Client: The target is the glycine cleavage system H protein from Clavibacter sepedonicus.

Its sequence is: MTDQTSLQYTAEHEWVLIDGDVATVGITSYAADKLGDVVFVELPAVGDELAGGSVVGEIESTKSVGELFAPIDGTVTEVNDDVVASPDLVNSDPFGAGWLVKVRFEALPTLLSHDEYVALVGE

The starting nanobody is: QVQLVESGGGLVQAGGSLRLSCAASGFTVSASNMAWFRRAPGKEREFVAAIRGRRGTTYYTDSVKGRFTISRDHAKNTVSLQMNSLRPEDTAVYYCARVRSYSKYDDIDDVEYWGQGTRVTVSA

Computed backbone of the complex, before any changes:
């Protein structure tokens, strides 16, 4: 289980776990709670090139849609097929089994710390 | 520099049809959460229809279901509202809107950007 205080974040409610030149990306529990029960997840394909700040996927609940923004420039190396098959993982385990994509990157952008993200969402 | 410009409003007899268009600039409509709201005389803005996400899932308020169709055109970067079987109670200023991510489609408080509106008058 990844410690939330060690993650980096975007203002678009993505969390990012950096391991070498690979970033694992998901959405925060705040975003999952705002969505409610997630019923559909659209992710990029392995091999897709992502531009940081662009919309690359989406997460839908019965009454809400969240846009998945790329937090970083890079190439998709993995996608979480389990979340596509069982979208409720985004609600039940957003920081673990609910991860979304892994991206290989060369340059790490400026991201928010946990404290900065908590201040942003007012919690 | 997000801009939303509505057009297509006018005067129409009850039972008639109108097609509203909303031209967007500064973002891509087909990857965004777009909606139409309306304000009838003396009332507050209310939700009419939404088209959301890359899949283009659509939502409608009950009073317009089966009569109104929201759609979008990626090449022109526009959102449209086809309004059929119009009734006098549909008389309103219609507003195109972009709604923030991770929000409900019909919550006026989650609108990020509004157009200036286009007036629709439905005569009896």

Consultant: Every structure and change in binding discussed here is a computed prediction, not an experimental observation.

Client: Numbering each chain sequentially, does binding rise after Y105E in the nanobody?

Consultant: No, it is predicted to stay flat. The replacement trades an aromatic ring in CDR3 for a negative charge, but neither version has a reliable position on the target, so there are no contacts to compare. The starting nanobody remains the parent sequence.

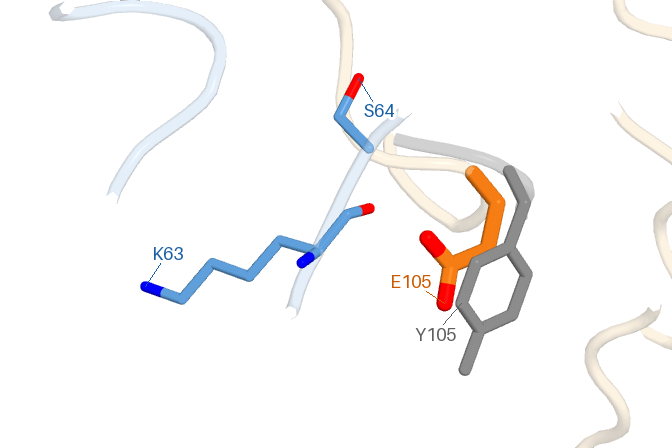
Y105E is shown with target K63 and S64, with the old side chain in gray, the new one in orange and target residues in blue. Each close-up shows one of several predicted models, with close polar atoms joined by dashes; the description keeps to bonds found in a majority of the models.

Client: Would swapping the parent sequence for the R55Y candidate improve our hit?

Consultant: No, the prediction is a lateral change. CDR2 gives up a positive charge for an aromatic ring, and the nanobody still finds no convincing way to dock.

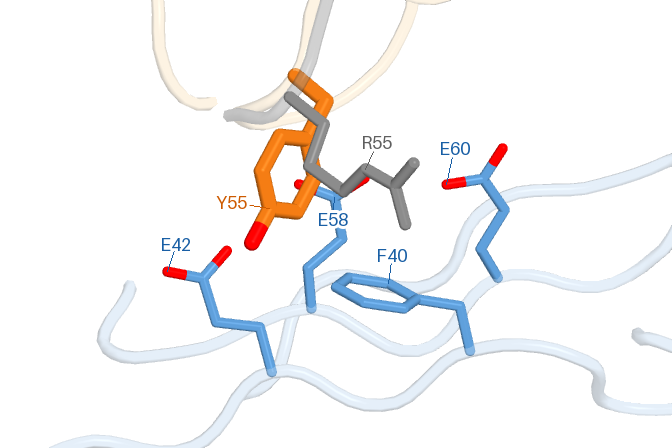
R55Y is shown with target F40, E42, E58 and E60.

Client: Can you tell me whether binding gets worse or better with Y102F?

Consultant: Most likely neither, as modelled. This CDR3 replacement keeps the ring and removes only its hydroxyl. The complex is uncertain either way, so it says little about what that hydroxyl might do.

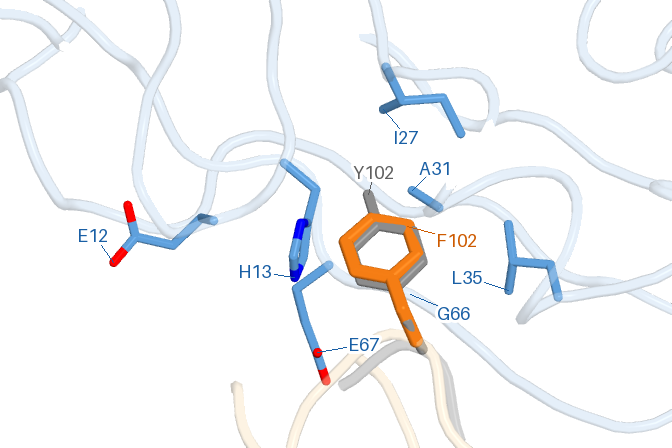
Y102F is shown with target residues including H13, A31, L35 and E67.

Client: True or false: S32Y would cost the nanobody some binding.

Consultant: False; predicted binding is just as poor as before. Replacing a small serine with tyrosine offers much more surface in CDR1, yet no dependable interface emerges.

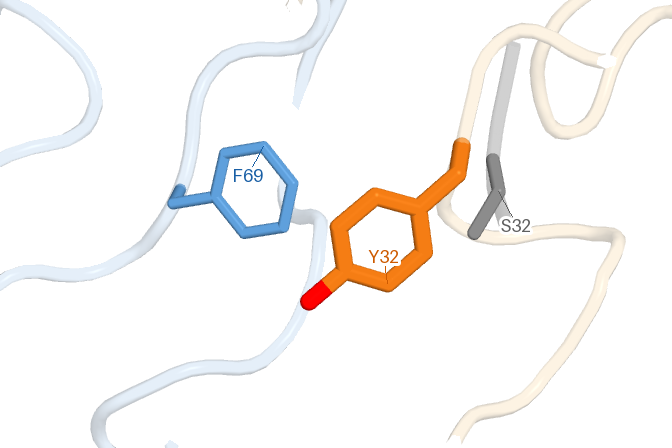
S32Y is shown with target F69, with the parent overlaid on the candidate's pose.

Client: My statement is that G53R would impair recognition of the target. True?

Consultant: Not true; recognition is expected to hold at the same low level. Arginine adds a long, charged side chain to CDR2 and restricts the backbone more than glycine does, without settling where the nanobody sits.

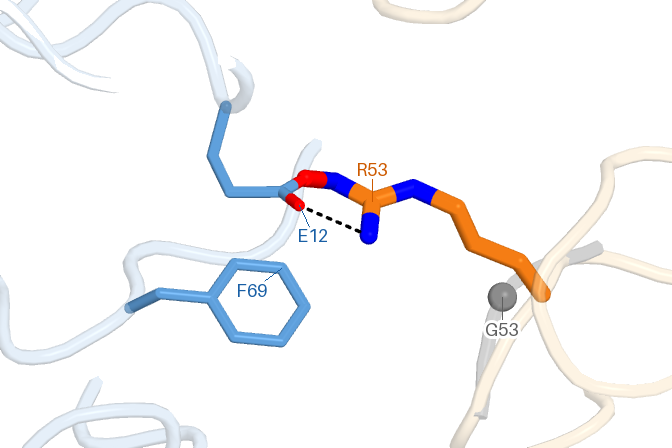
G53R is shown with target E12 and F69, with the parent overlaid on the candidate's pose.

Client: Good or bad for binding: G53K together with R55I?

Consultant: Neither, by the prediction. The pair shifts a positive charge along CDR2 and leaves a branched hydrophobic residue at 55. The docking remains too doubtful to interpret.

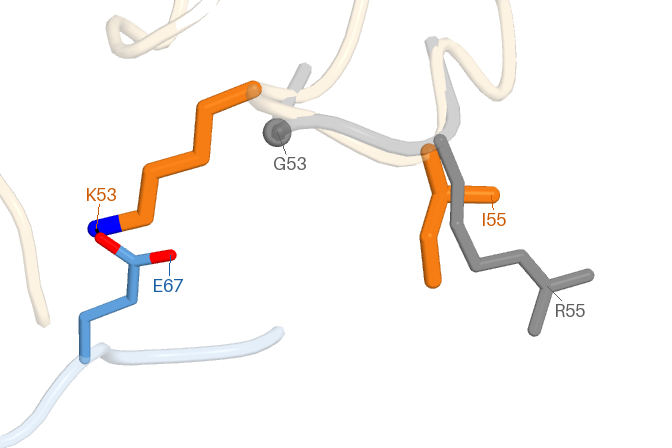
G53K and R55I are shown with target E67, with the parent overlaid on the candidate's pose.

Client: Determine whether binding rises after S103Y.

Consultant: No, computed binding stays flat. A bulky ring takes the place of a small polar side chain in CDR3, and neither can be assigned trustworthy contacts.

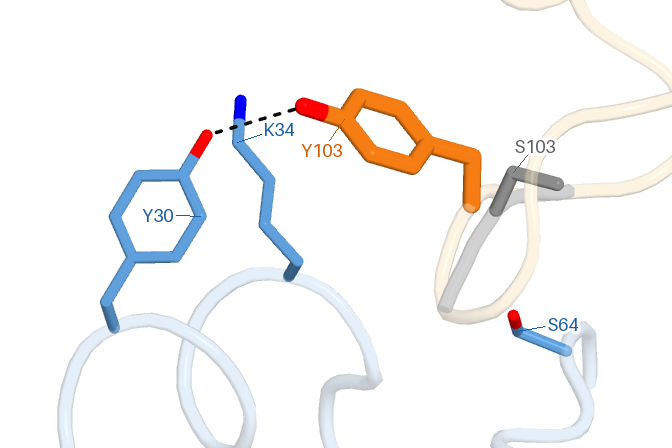
S103Y is shown with target Y30, K34 and S64.

Client: Would the R55G candidate be an improvement on the parent sequence?

Consultant: No, it is a sideways move in the prediction. Removing the arginine side chain should make CDR2 more flexible, but the placement stays unresolved. The parent sequence is still the starting one.

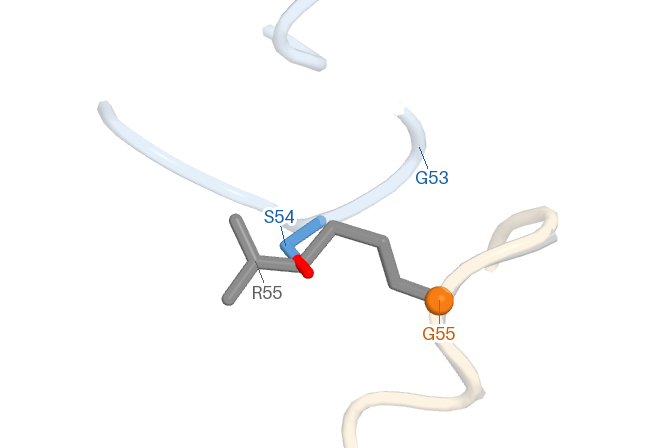
R55G is shown with target G53 and S54, with the parent overlaid on the candidate's pose.

Client: Does binding get worse or better with R52L and K104S together?

Consultant: Far better, the prediction says, and this candidate becomes the parent sequence. Where there was no credible complex, there is now a defined one. L52 in CDR2 rests against target S64 and V65, while S104 in CDR3 only grazes target K63 and S64.

Leucine plausibly suits the nonpolar side chain of target V65, and shedding two long, positive side chains may relieve crowding or repulsion near target K63. Because the replacements arrive together, neither can take the credit alone.

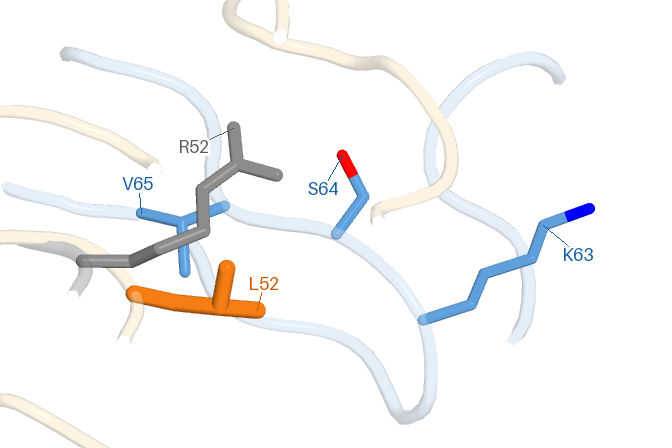
R52L is shown with target K63, S64 and V65.

Client: True or false: Y105W would cost some binding.

Consultant: True, predicted binding is lost, so Y105 stays. The tyrosine lies against target K63, and their backbones share a hydrogen bond. Tryptophan keeps both interactions, extends the packing to target T62 and adds hydrogen bonds to the backbone of both residues. Binder Y59 also gains contacts with target S61 and T62, and binder D106 forms a salt bridge with target K63.

Against those gains, binder Y102 loses its packing with target H13. The larger ring may shift CDR3 unfavorably, but the contacts do not clearly explain the decline.

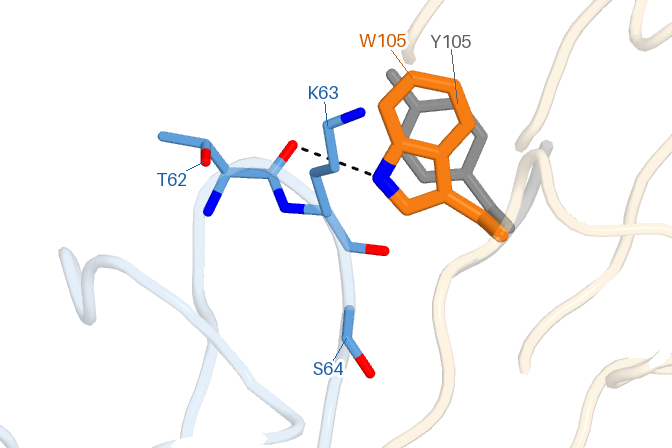
Y105W is shown with target T62, K63 and S64.

Client: L52V with S101I would impair recognition. Is that true?

Consultant: True, modelled recognition is severely impaired, and the nanobody no longer has a reliable placement. In the parent sequence, L52 meets target S64 and V65, and S101 in CDR3 hydrogen-bonds to the backbone of target E67. Valine has a shorter reach than leucine, and isoleucine replaces a hydroxyl with nonpolar bulk. Either or both could be responsible, and neither is kept.

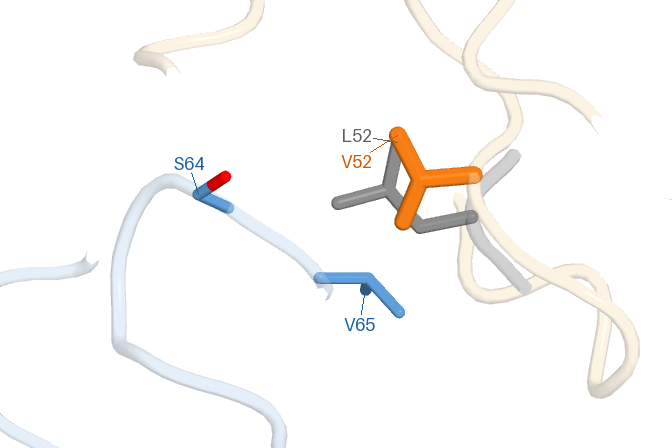
L52V is shown with target S64 and V65.

Client: Is Y59N good or bad for binding?

Consultant: Neither; it is predicted to be about the same, and the parent sequence stands. Y59 in CDR2 only skims target E60, S61 and T62, and asparagine keeps just a light touch on T62. At target E60, binder T57 loses a hydrogen bond while binder R55 gains packing. The ring at 59 appears to contribute little here.

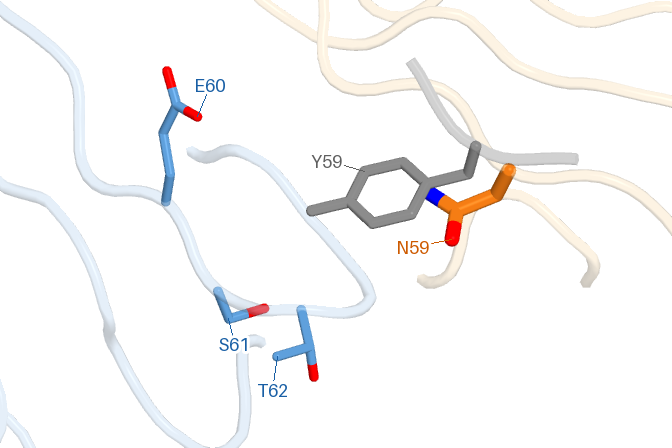
Y59N is shown with target E60, S61 and T62.

Client: Does binding rise after T57N?

Consultant: Yes, predicted binding rises, and N57 joins the parent sequence. The local contact does not explain it: threonine in CDR2 hydrogen-bonds to target E60, whereas asparagine scarcely reaches it in this candidate. Elsewhere, binder R55 settles against target E60, binder Y59 against target T62, and the backbone of binder Y102 gains a hydrogen bond to target S64. The benefit may come from a better seating of both loops.

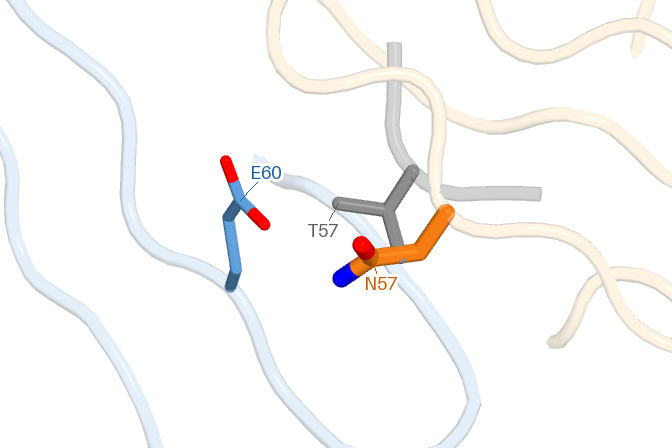
T57N is shown with target E60.

Client: Would swapping this parent sequence for its R55G variant improve our hit?

Consultant: No, it is a large predicted setback, so R55 stays. The arginine lies against target F40 and E60 and forms a salt bridge with E60. Glycine can supply neither packing surface nor charge, which probably explains why the docking becomes uncertain. The same replacement makes no difference in the starting nanobody, presumably because there is no settled interface there to lose.

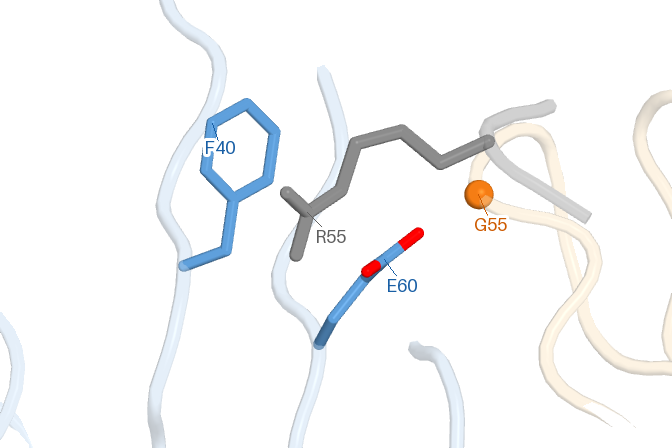
R55G is shown with target F40 and E60.

Client: Can you tell me whether R55G combined with Y102R binds worse or better?

Consultant: Much worse, as computed, with no dependable complex, and the pair is dropped. Besides the R55 contacts, it gives up a tyrosine that nestles against target H13, A31, L35 and G66 and hydrogen-bonds to the backbone of target E67. A charged arginine seems ill suited to that largely nonpolar patch. However, R55G alone already causes a large loss, so the cost of Y102R cannot be separated out.

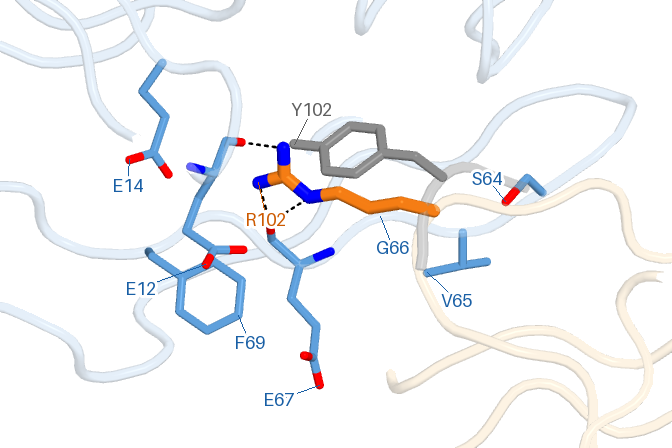
Y102R is shown with target residues including E12, V65, G66 and E67.

Client: True or false: Y102G with S104N would cost some binding.

Consultant: True, expected binding falls, although the nanobody stays docked. Neither replacement is carried forward. G102 preserves the backbone hydrogen bonds to target S64 and V65, but the ring's packing and the bond to target E67 disappear. N104 leans on target K63, as S104 does in the parent sequence.

Binder D110 gains a salt bridge with target K34, while binder R55 and Y59 lose packing with target E60 and T62, respectively. The missing ring is the likeliest cause, though this pair does not isolate it.

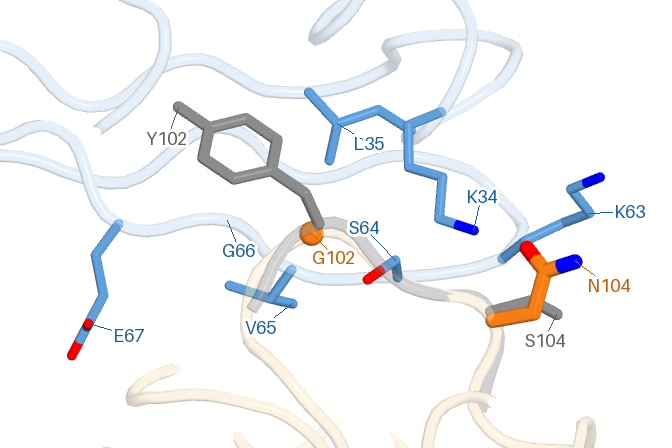
Y102G and S104N are shown with target residues including L35, K63, S64 and V65.

Client: Suppose I say Y102R with S104K would impair recognition. True?

Consultant: True, predicted recognition drops sharply, and the parent sequence is unchanged. Y102 packs into the patch around target L35, and S104 touches target K63; with both replaced, no credible arrangement remains. Lysine at 104 may be repelled by target K63, which would fit its presence in the poorly docked starting nanobody. Arginine at 102 could equally be to blame.

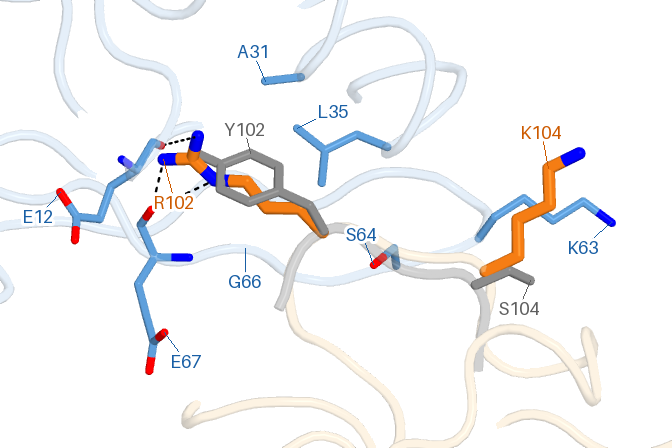
Y102R and S104K are shown with target residues including A31, L35, K63 and E67.

Client: Good or bad for binding: S103G?

Consultant: Good, by a large predicted margin, and this candidate becomes the parent sequence. Serine and glycine both hydrogen-bond to target S64 through their backbone, so the direct contact is unchanged. Binder D110 gains a salt bridge with target K34, while binder R55 loses its packing with target E60 but keeps the salt bridge.

Glycine may let CDR3 turn more easily or sit closer to the target. The new salt bridge is unlikely to be the whole reason, since it also appears in the weaker Y102G and S104N candidate.

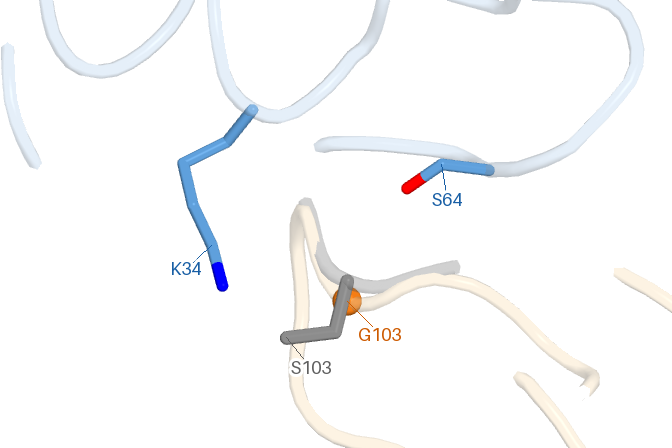
S103G is shown with target K34 and S64.

Client: Determine whether binding rises after G103Q.

Consultant: No, modelled binding falls steeply, so G103 stays. Glutamine keeps the backbone bond to target S64 and adds a hydrogen bond to target K34, and binder Y102 gains packing with target E67. But binder D110 loses its salt bridge to target K34, and binder L52 no longer packs against target V65. With both serine and glutamine trailing glycine, a side chain here seems to disturb the fit, even when it makes a bond of its own.

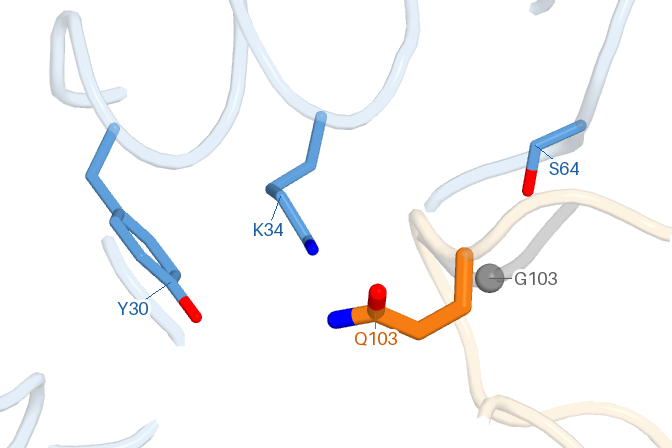
G103Q is shown with target Y30, K34 and S64.

Client: Which candidate is best overall?

Consultant: The one carrying R52L, T57N, S103G and K104S. It is predicted to bind far better than the starting nanobody, with a confidently modelled interface.

Its sequence is: QVQLVESGGGLVQAGGSLRLSCAASGFTVSASNMAWFRRAPGKEREFVAAILGRRGNTYYTDSVKGRFTISRDHAKNTVSLQMNSLRPEDTAVYYCARVRSYGSYDDIDDVEYWGQGTRVTVSA

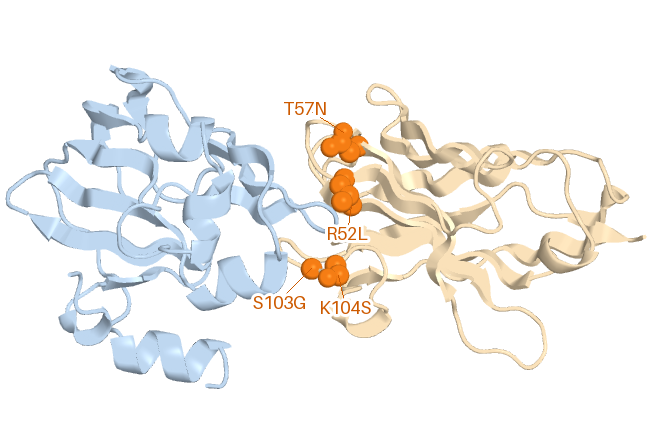
The whole final complex is shown with the target in pale blue, the nanobody in pale orange and the side chains that differ from the start as orange spheres.

Client: What does this target want from a binder?

Consultant: The predictions favor hydrogen bonds along the target stretch from K63 to E67. Binder Y102, G103 and Y105 make them through their own backbone, while binder N33 and S101 reach the backbone of target V65 and E67, respectively. They favor tyrosine at 102 against target H13, A31, L35 and G66, glycine at 103, and tyrosine over tryptophan at 105. A small, neutral residue appears to suit 104, and the acidic binder D110 pairs with target K34.

In CDR2, they favor leucine at 52 against target S64 and V65, arginine at 55 for target F40 and E60, and asparagine at 57, which hydrogen-bonds to target E60 in the final complex. Binder R54 adds a salt bridge with target E42, and position 59 accepts tyrosine or asparagine.

They argue against removing the arginine at 55 or adding a side chain at 103. They also disfavor positive charges at 52, 102 and 104, and valine at 52 with isoleucine at 101, though those warnings rest on paired replacements.